# Design review: a minibinder against a DOD-type homing endonuclease domain-containing protein

The target was a bacterial DOD-type homing endonuclease domain-containing protein.

Target sequence: MIIMQKNVNSQSSTEGLLIAFFERNGCVRLVNEKRREQEGQKYKKGYEVRLVAYSEEELKIMRQLLLRVGFKVGKSYKKHYQIIQPIYGKTAVKWFTGRAKKLSS

Starting binder sequence: SHVTIRVPASALGDIRRFLFREISEDDDFRVEIELSKDGGRPQVEVRFRGKNGSEMVFRINADDEDEALAIIALVRSLVAELRRRRRRQ

Here is the predicted structure of the unmutated complex.
């Protein structure tokens, strides 16, 4: 009983917290395939999930949770009074948008 | 006037929607956040207390202390959002 509950809670807990951070104030960037075909190498945008931390302490926690699930963690950067944690790739976008109750736009 | 709810961390969005419905924009409320143990596991207890003595308690289990800190951060954001709603009038 504990083993079954532990497995469900561990995976569900970590994933649920990441989804909660995403639903709080995260967003995604989608690739415009027509524009990428038209612009070729000049089109520099890729698929990306952005989580937003309000402090370095939050960022540290976010990064640990991302690593536990198995995401490759990109460089964070500051924007105004927020810290942006990108997670690159179409797989990351599908993972977050498929689990969140509403899509960030 | 006393409700105790045990929830998983994945239900934080549902907690937010519930609280926005149940806490009036004009209500004054106190929030207490406490980290405790439930059978050796960290547990975040969030207590909302209104002026009339009504109380809502959420008990949120975490796998370890790092997850408990994440829950606290998310709950603090939720409380701040509830209070900003009051100030927008």
């Amino acid at each position: 009983m504990i083993i079954m509950q532990k497995n469900v809670n561990s995976q569900s807990s970590t994933e649920g917290l990441l989804i909660a951070f995403f639903e709080r104030n995260g967003c995604v960037r989608l690739v415009n395939e027509k524009r990428r075909e038209q612009e070729g190498q000049k089109y520099k945008k890729g698929y990306e999930v952005r989580l937003v931390a309000y402090s370095e302490e939050e960022l540290k926690i976010m990064r640990q949770l991302l690593l536990r699930v198995g995401f490759k963690v990109g460089k964070s950067y500051k924007k105004h009074y927020q810290i942006i944690q990108p997670i690159y790739g179409k797989t990351a976008v599908k993972w977050f948008t498929g689990r969140a109750k509403k899509l960030s736009s | 006037s006393h409700v105790t709810i045990r929830v998983p961390a994945s239900a934080l969005g549902d907690i937010r929607r519930f609280l926005f419905r149940e806490i009036s924009e004009d209500d004054d409320f106190r929030v207490e956040i406490e980290l405790s143990k439930d059978g050796g596991r960290p547990q975040v207890e969030v207590r909302f207390r209104g002026k009339n003595g009504s109380e809502m308690v959420f008990r949120i289990n975490a796998d370890d202390e790092d997850e408990a800190l994440a829950i606290i951060a998310l709950v603090r954001s939720l409380v701040a959002e509830l209070r900003r709603r009051r100030r927008r009038q």

Nothing here was measured; all structures and outcomes were computed predictions.

## Threonine in place of Asp66, alanine in place of Leu74

Following these two changes, the complex was predicted to be far less stable than with the starting design. In the binder's second helix, Asp66 had formed a salt bridge with target Arg68, and Leu74 had rested against target Ala20 and Phe21. The variant could not be placed reliably, and the effects of the two changes could not be separated. The starting design remained the current lead.

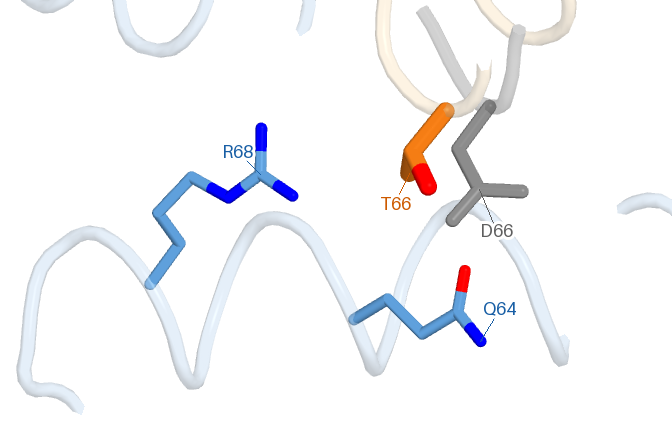
Threonine in place of Asp66, with the old side chain in gray, the new one in orange, and target Gln64 and Arg68 in blue. Each close-up shows one of several predicted models, with close polar atoms joined by dashes; some don't hold up in repeat predictions, and the text doesn't count them.

## Tryptophan in place of Arg17, isoleucine in place of Leu74

With this pair, predicted binding weakened relative to the current lead. Arg17, in the binder's first helix, had lain against the like-charged target Lys101. The binder shifted, and neither new residue held a lasting contact. Losing the hydrophobic packing at position 74 may have outweighed any relief of charge repulsion.

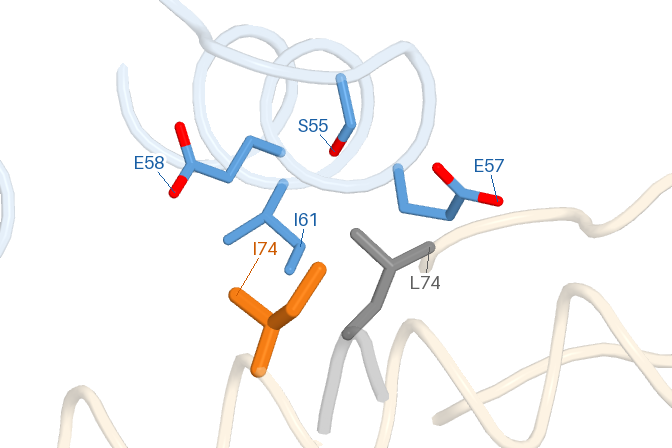
Isoleucine in place of Leu74, with the old binder overlaid on the new pose near target Ser55, Glu57, Glu58 and Ile61.

## Asparagine in place of Ala11

This change made little difference to modelled affinity. The binder's loop alanine had no consistent partner, and asparagine only grazed target Asn7, apparently too lightly to matter. It was not adopted here.

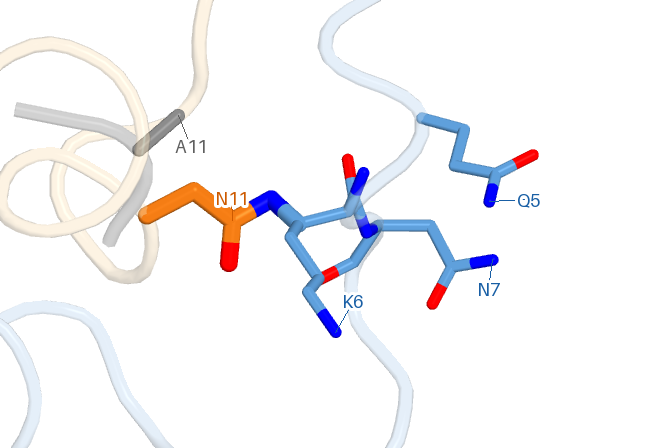
Asparagine in place of Ala11, near target Gln5, Lys6 and Asn7.

## Leucine in place of Asp66

Leucine at binder position 66 was expected to raise affinity for the target. It exchanged the salt bridge to target Arg68 for packing against Ile61, Gln64 and Leu65 on a target helix. The pose moved, separating binder Ala9 from target Leu17 and breaking the salt bridge between binder Asp14 and target Lys101.

Covering this largely nonpolar patch was probably worth more than the lost charge pairs, which often contribute little when exposed to water. The variant became the current lead.

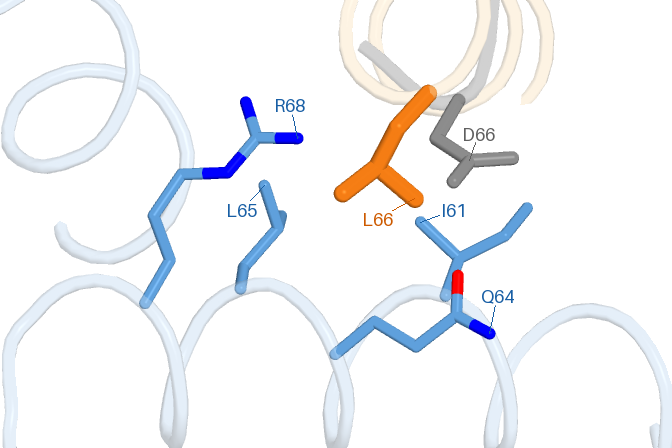
Leucine in place of Asp66, with target Ile61, Gln64, Leu65 and Arg68.

## Threonine in place of Val3

This variant's predicted affinity was similar to that of the current lead. The pose shifted, but neither side chain engaged the target from the binder's first strand. Val3 was retained.

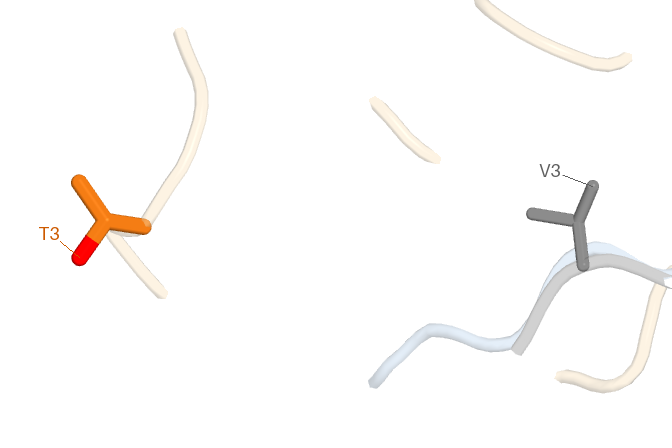
Threonine in place of Val3, with the old binder overlaid on the new pose and no target residue close enough to draw.

## Serine in place of Ala73

Following this change, the modelled complex was about equally stable. Ala73, in the binder's second helix, had sat against target Glu58. Serine preserved that contact and added a hydrogen bond, while a shift returned binder Ala9 to target Leu17. The new bond may only have repaid the cost of taking its polar groups out of water. The change was set aside.

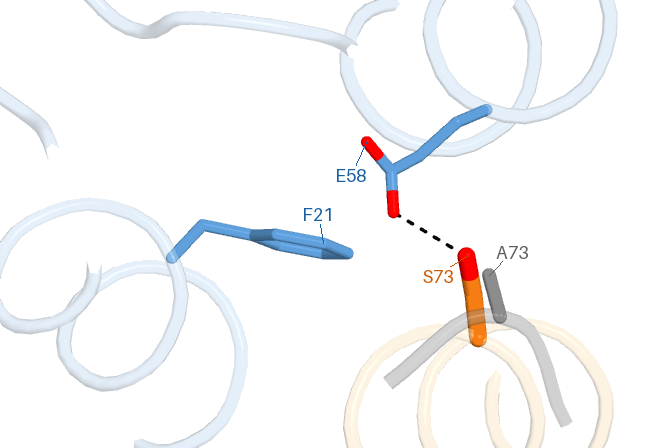
Serine in place of Ala73, with target Phe21 and Glu58.

## Isoleucine in place of Arg6, arginine in place of Gly13

Predicted binding was essentially unchanged by this pair. Position 6, on the binder's first strand, had no regular partner before or after. Arg13, in its first helix, brought a positive charge near target Lys101, and the altered pose let binder Asp63 hydrogen-bond to target Ser10. These effects may have been small or may have cancelled, and neither change was kept.

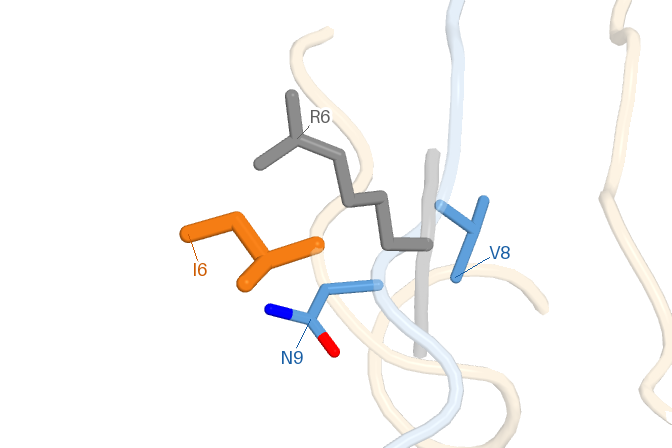
Isoleucine in place of Arg6, with the old binder overlaid on the new pose near target Val8 and Asn9.

## Lysine in place of Ala9

The lysine change spared computed affinity. Binder Ala9 had touched target Gly16 from a loop, whereas lysine found no lasting contact, suggesting that this small interaction was dispensable. The current lead kept its alanine.

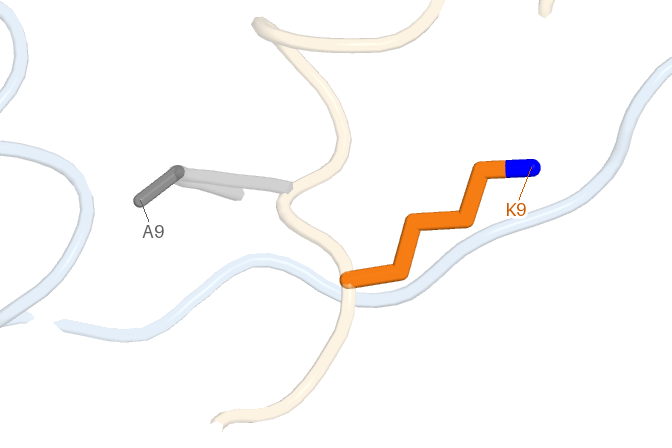
Lysine in place of Ala9, with the old binder overlaid on the new pose and no target residue within drawing range.

## Tyrosine in place of Ile71

Tyrosine here in the binder's second helix was expected to leave affinity intact. Isoleucine had only brushed target Leu17, and the larger ring settled against it as the pose adjusted. The fuller contact brought no evident advantage, so Ile71 stayed.

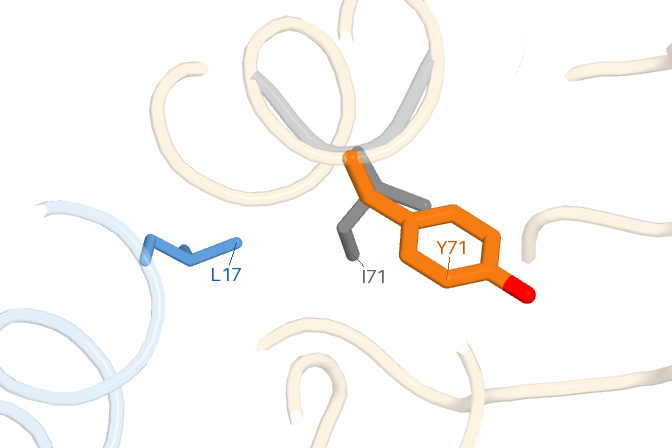
Tyrosine in place of Ile71, with the old binder overlaid on the new pose beside target Leu17.

## Asparagine in place of Ala11, arginine in place of Gly13

This variant roughly matched the current lead in predicted affinity. Binder Asn11 found no steady partner, but Arg13 formed a salt bridge with target Glu23 and leaned on target Lys101. In the shifted pose, binder Leu12 also met target Leu17, and binder Ala73 met target Phe21. The contacts did not explain the lack of a gain, and the pair was not carried forward.

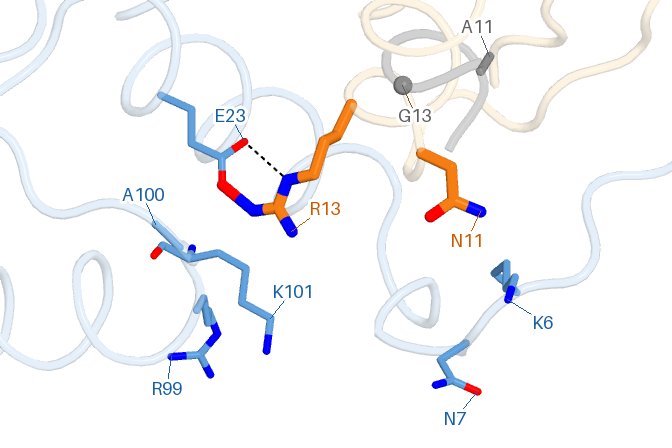
Arginine in place of Gly13 and asparagine in place of Ala11, with the old binder overlaid on the new pose near target residues including Asn7, Glu23 and Lys101.

## Glutamate in place of Leu74

Following this change, the complex was predicted to be much less stable. Binder Leu74 had covered target Ala20 and Phe21, and with glutamate no dependable pose emerged. A carboxylate would probably be costly to bury against these nonpolar side chains. Leu74 was retained.

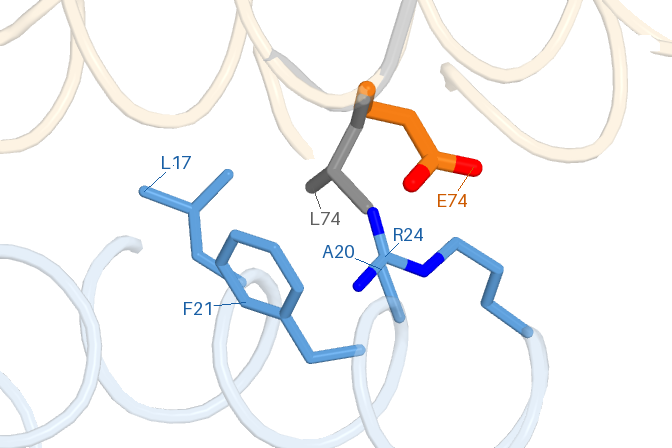
Glutamate in place of Leu74, overlaid on the earlier pose with target Leu17, Ala20, Phe21 and Arg24.

## Methionine in place of both Ala70 and Ala73

With the two methionines, predicted binding weakened sharply. Binder Ala70 had fitted against target Leu17 and Phe21, and binder Ala73 against target Glu58. The variant's placement was uncertain. Longer side chains may have held the helix off the target, though either change could have been responsible. Both were dropped.

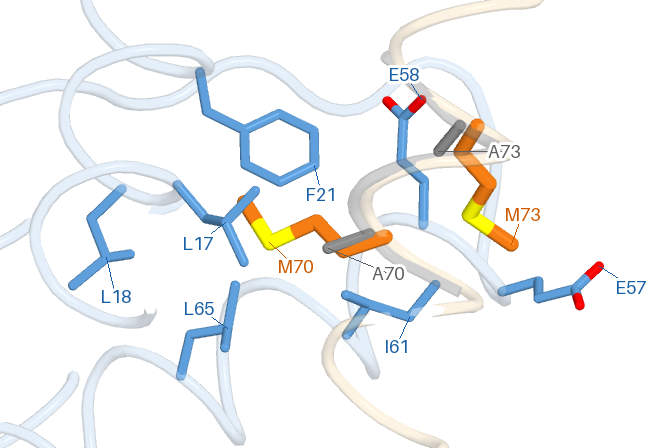
Methionine in place of Ala70 and Ala73, overlaid on the earlier pose with target residues including Leu17, Phe21, Glu58 and Ile61.

## Leucine in place of Ala9, glutamate in place of Ala70

These changes severely compromised modelled affinity and were discarded. Binder Ala9 had contacted target Gly16, and binder Ala70 target Leu17 and Phe21; no trustworthy arrangement replaced those contacts. Since position 9 had tolerated lysine, the added bulk and charge at position 70 were the likelier cause, although this was not isolated.

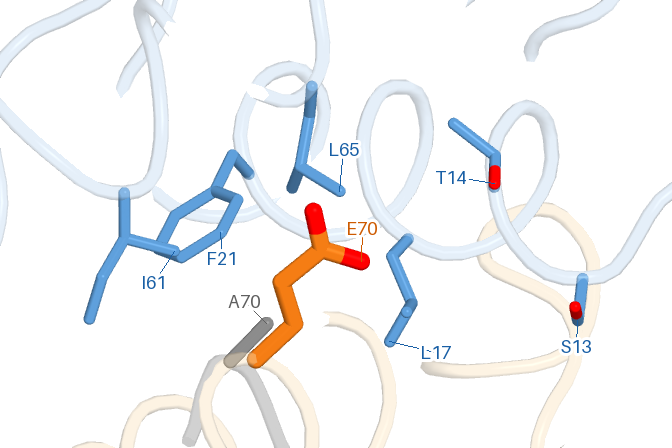
Glutamate in place of Ala70, overlaid on the earlier pose with target residues including Leu17, Phe21, Ile61 and Leu65.

## Alanine in place of Leu66, isoleucine in place of Leu74

Together, these binder changes were expected to lower affinity greatly. Where Leu66 had pressed against target Ile61, Gln64 and Leu65, alanine only skimmed target Ile61, Gln64 and Arg68. Binder Ile74 still reached target Ala20 and Phe21, and the shifted pose brought binder Ser77 against target Arg24.

Reduced packing at position 66 was the visible loss, but isoleucine, which branches near the backbone and suits helices less well than leucine, may also have contributed. Both leucines stayed.

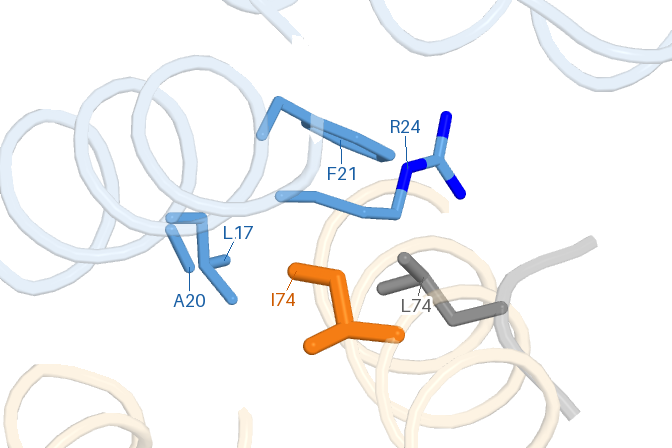
Isoleucine in place of Leu74, with target Leu17, Ala20, Phe21 and Arg24.

## Tryptophan in place of Ala70

This variant's predicted affinity was far below that of the current lead. The methyl group of binder Ala70 had nestled against target Leu17 and Phe21, and the indole ring probably had no room there. No reliable pose was found, and the change was rejected.

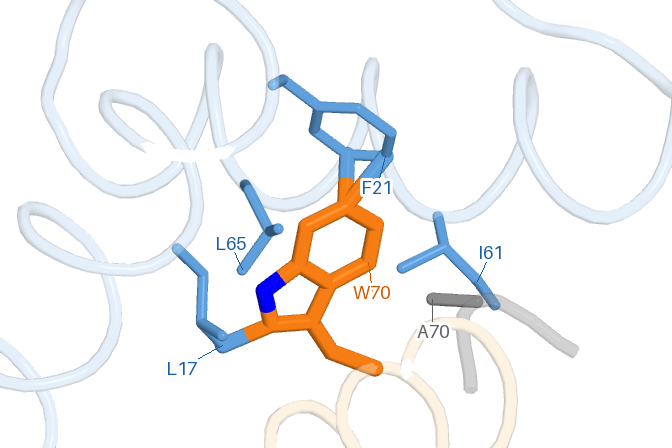
Tryptophan in place of Ala70, with target Leu17, Phe21, Ile61 and Leu65.

## Glutamate in place of Leu66

Following this change, the computed complex was far less stable. Glutamate lay against target Arg68 and gave up leucine's packing with target Ile61, Gln64 and Leu65. As the binder moved, its Ala9 regained target Leu17 and its Asp14 paired again with target Lys101, while its Ala70 lost target Leu17. Both acidic residues tried at position 66 thus fared worse than leucine, consistent with a patch that preferred a nonpolar partner. Leu66 was kept.

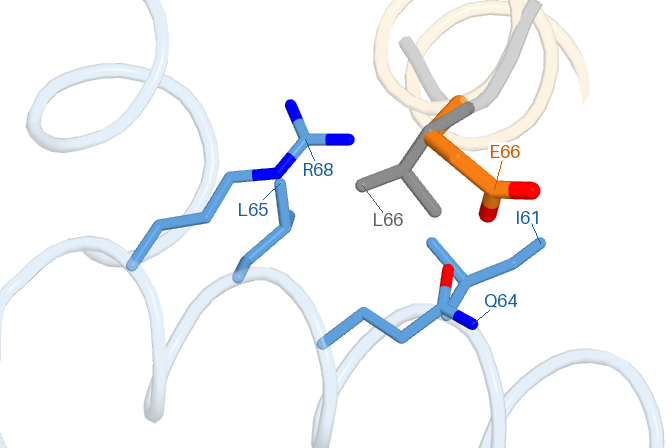
Glutamate in place of Leu66, with target Ile61, Gln64, Leu65 and Arg68.

## Methionine in place of Ala70

With this change alone, predicted binding weakened greatly. The fit of binder Ala70 against target Leu17 and Phe21 gave way to an uncertain placement, so this methionine could have accounted for the earlier double-methionine result. Even a flexible hydrophobic side chain failed here, pointing to size as the constraint. Ala70 remained.

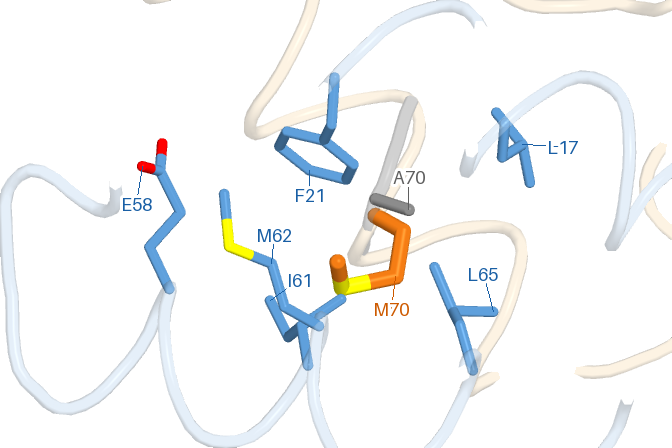
Methionine in place of Ala70, overlaid on the earlier pose with target residues including Leu17, Phe21, Ile61 and Leu65.

## Asparagine in place of Ala11, leucine in place of Asp14

This pair boosted predicted affinity, and the variant became the current lead. Neither binder position had held a steady contact in the preceding lead. In the new pose, loop residue Asn11 only brushed target Leu103, and Leu14, in the binder's first helix, had no consistent partner, so the contacts did not explain the gain.

Asn11 had made little difference in earlier variants, which hinted at a role for Leu14, perhaps through leucine's greater tendency to form a helix. Leu14 was never tried alone, however, so the credit belonged to the pair.

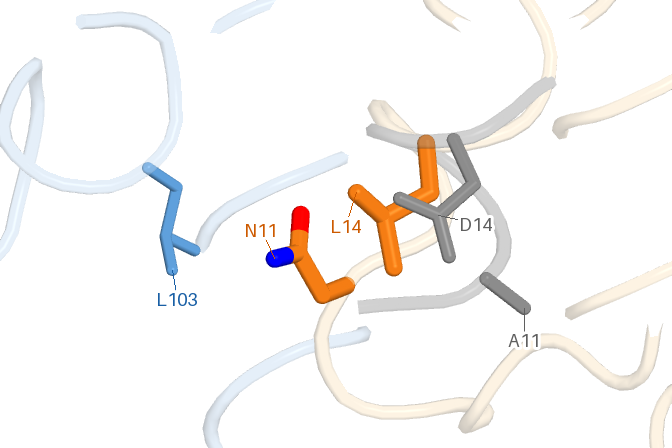
Asparagine in place of Ala11 and leucine in place of Asp14, with the old binder overlaid on the new pose near target Leu103.

## The final design

The best design carried asparagine in place of Ala11 and leucine in place of both Asp14 and Asp66. It was predicted to bind far better than the starting design, with a confidently modelled interface.

Final binder sequence: SHVTIRVPASNLGLIRRFLFREISEDDDFRVEIELSKDGGRPQVEVRFRGKNGSEMVFRINADDELEALAIIALVRSLVAELRRRRRRQ

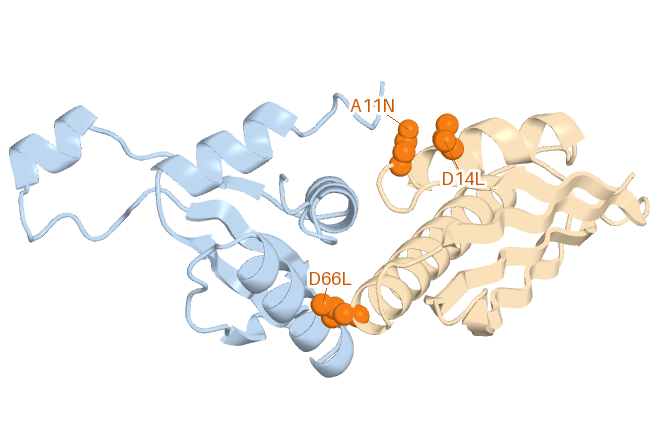
The whole final complex, with the target in pale blue, the binder in pale orange and the side chains that differ from the start as orange spheres.

## What this target wants from a binder

The predictions favored an interface carried by the binder's second helix, with a small residue between two leucines along one face. Binder Leu66 covered target Ile61, Gln64, Leu65 and Arg68; binder Ala70 fitted against target Leu17 and Phe21; and binder Leu74 lay on target Leu17, Ala20 and Phe21. Alongside them, binder Leu69 met target Ile61, and binder Ala73, where serine was also tolerated, met target Phe21 and Glu58.

Polar contacts bordered this core. Binder Asp64 and Glu67 formed salt bridges with target Arg68, Glu67 also hydrogen-bonded to target Ser13 and Thr14, and binder Ser77 hydrogen-bonded to target Arg24. These positions were never varied, so their importance remained untested. Away from the core, the predictions favored binder Asn11 and Leu14 together, while other peripheral changes made little difference even when they added contacts.

The predictions argued against bulky side chains at binder position 70 and acidic ones at positions 66 and 74. Every variant that replaced Leu74 fared worse, although alanine and isoleucine were tried there only alongside other changes. The favored pattern was leucine at 66, alanine at 70 and leucine at 74.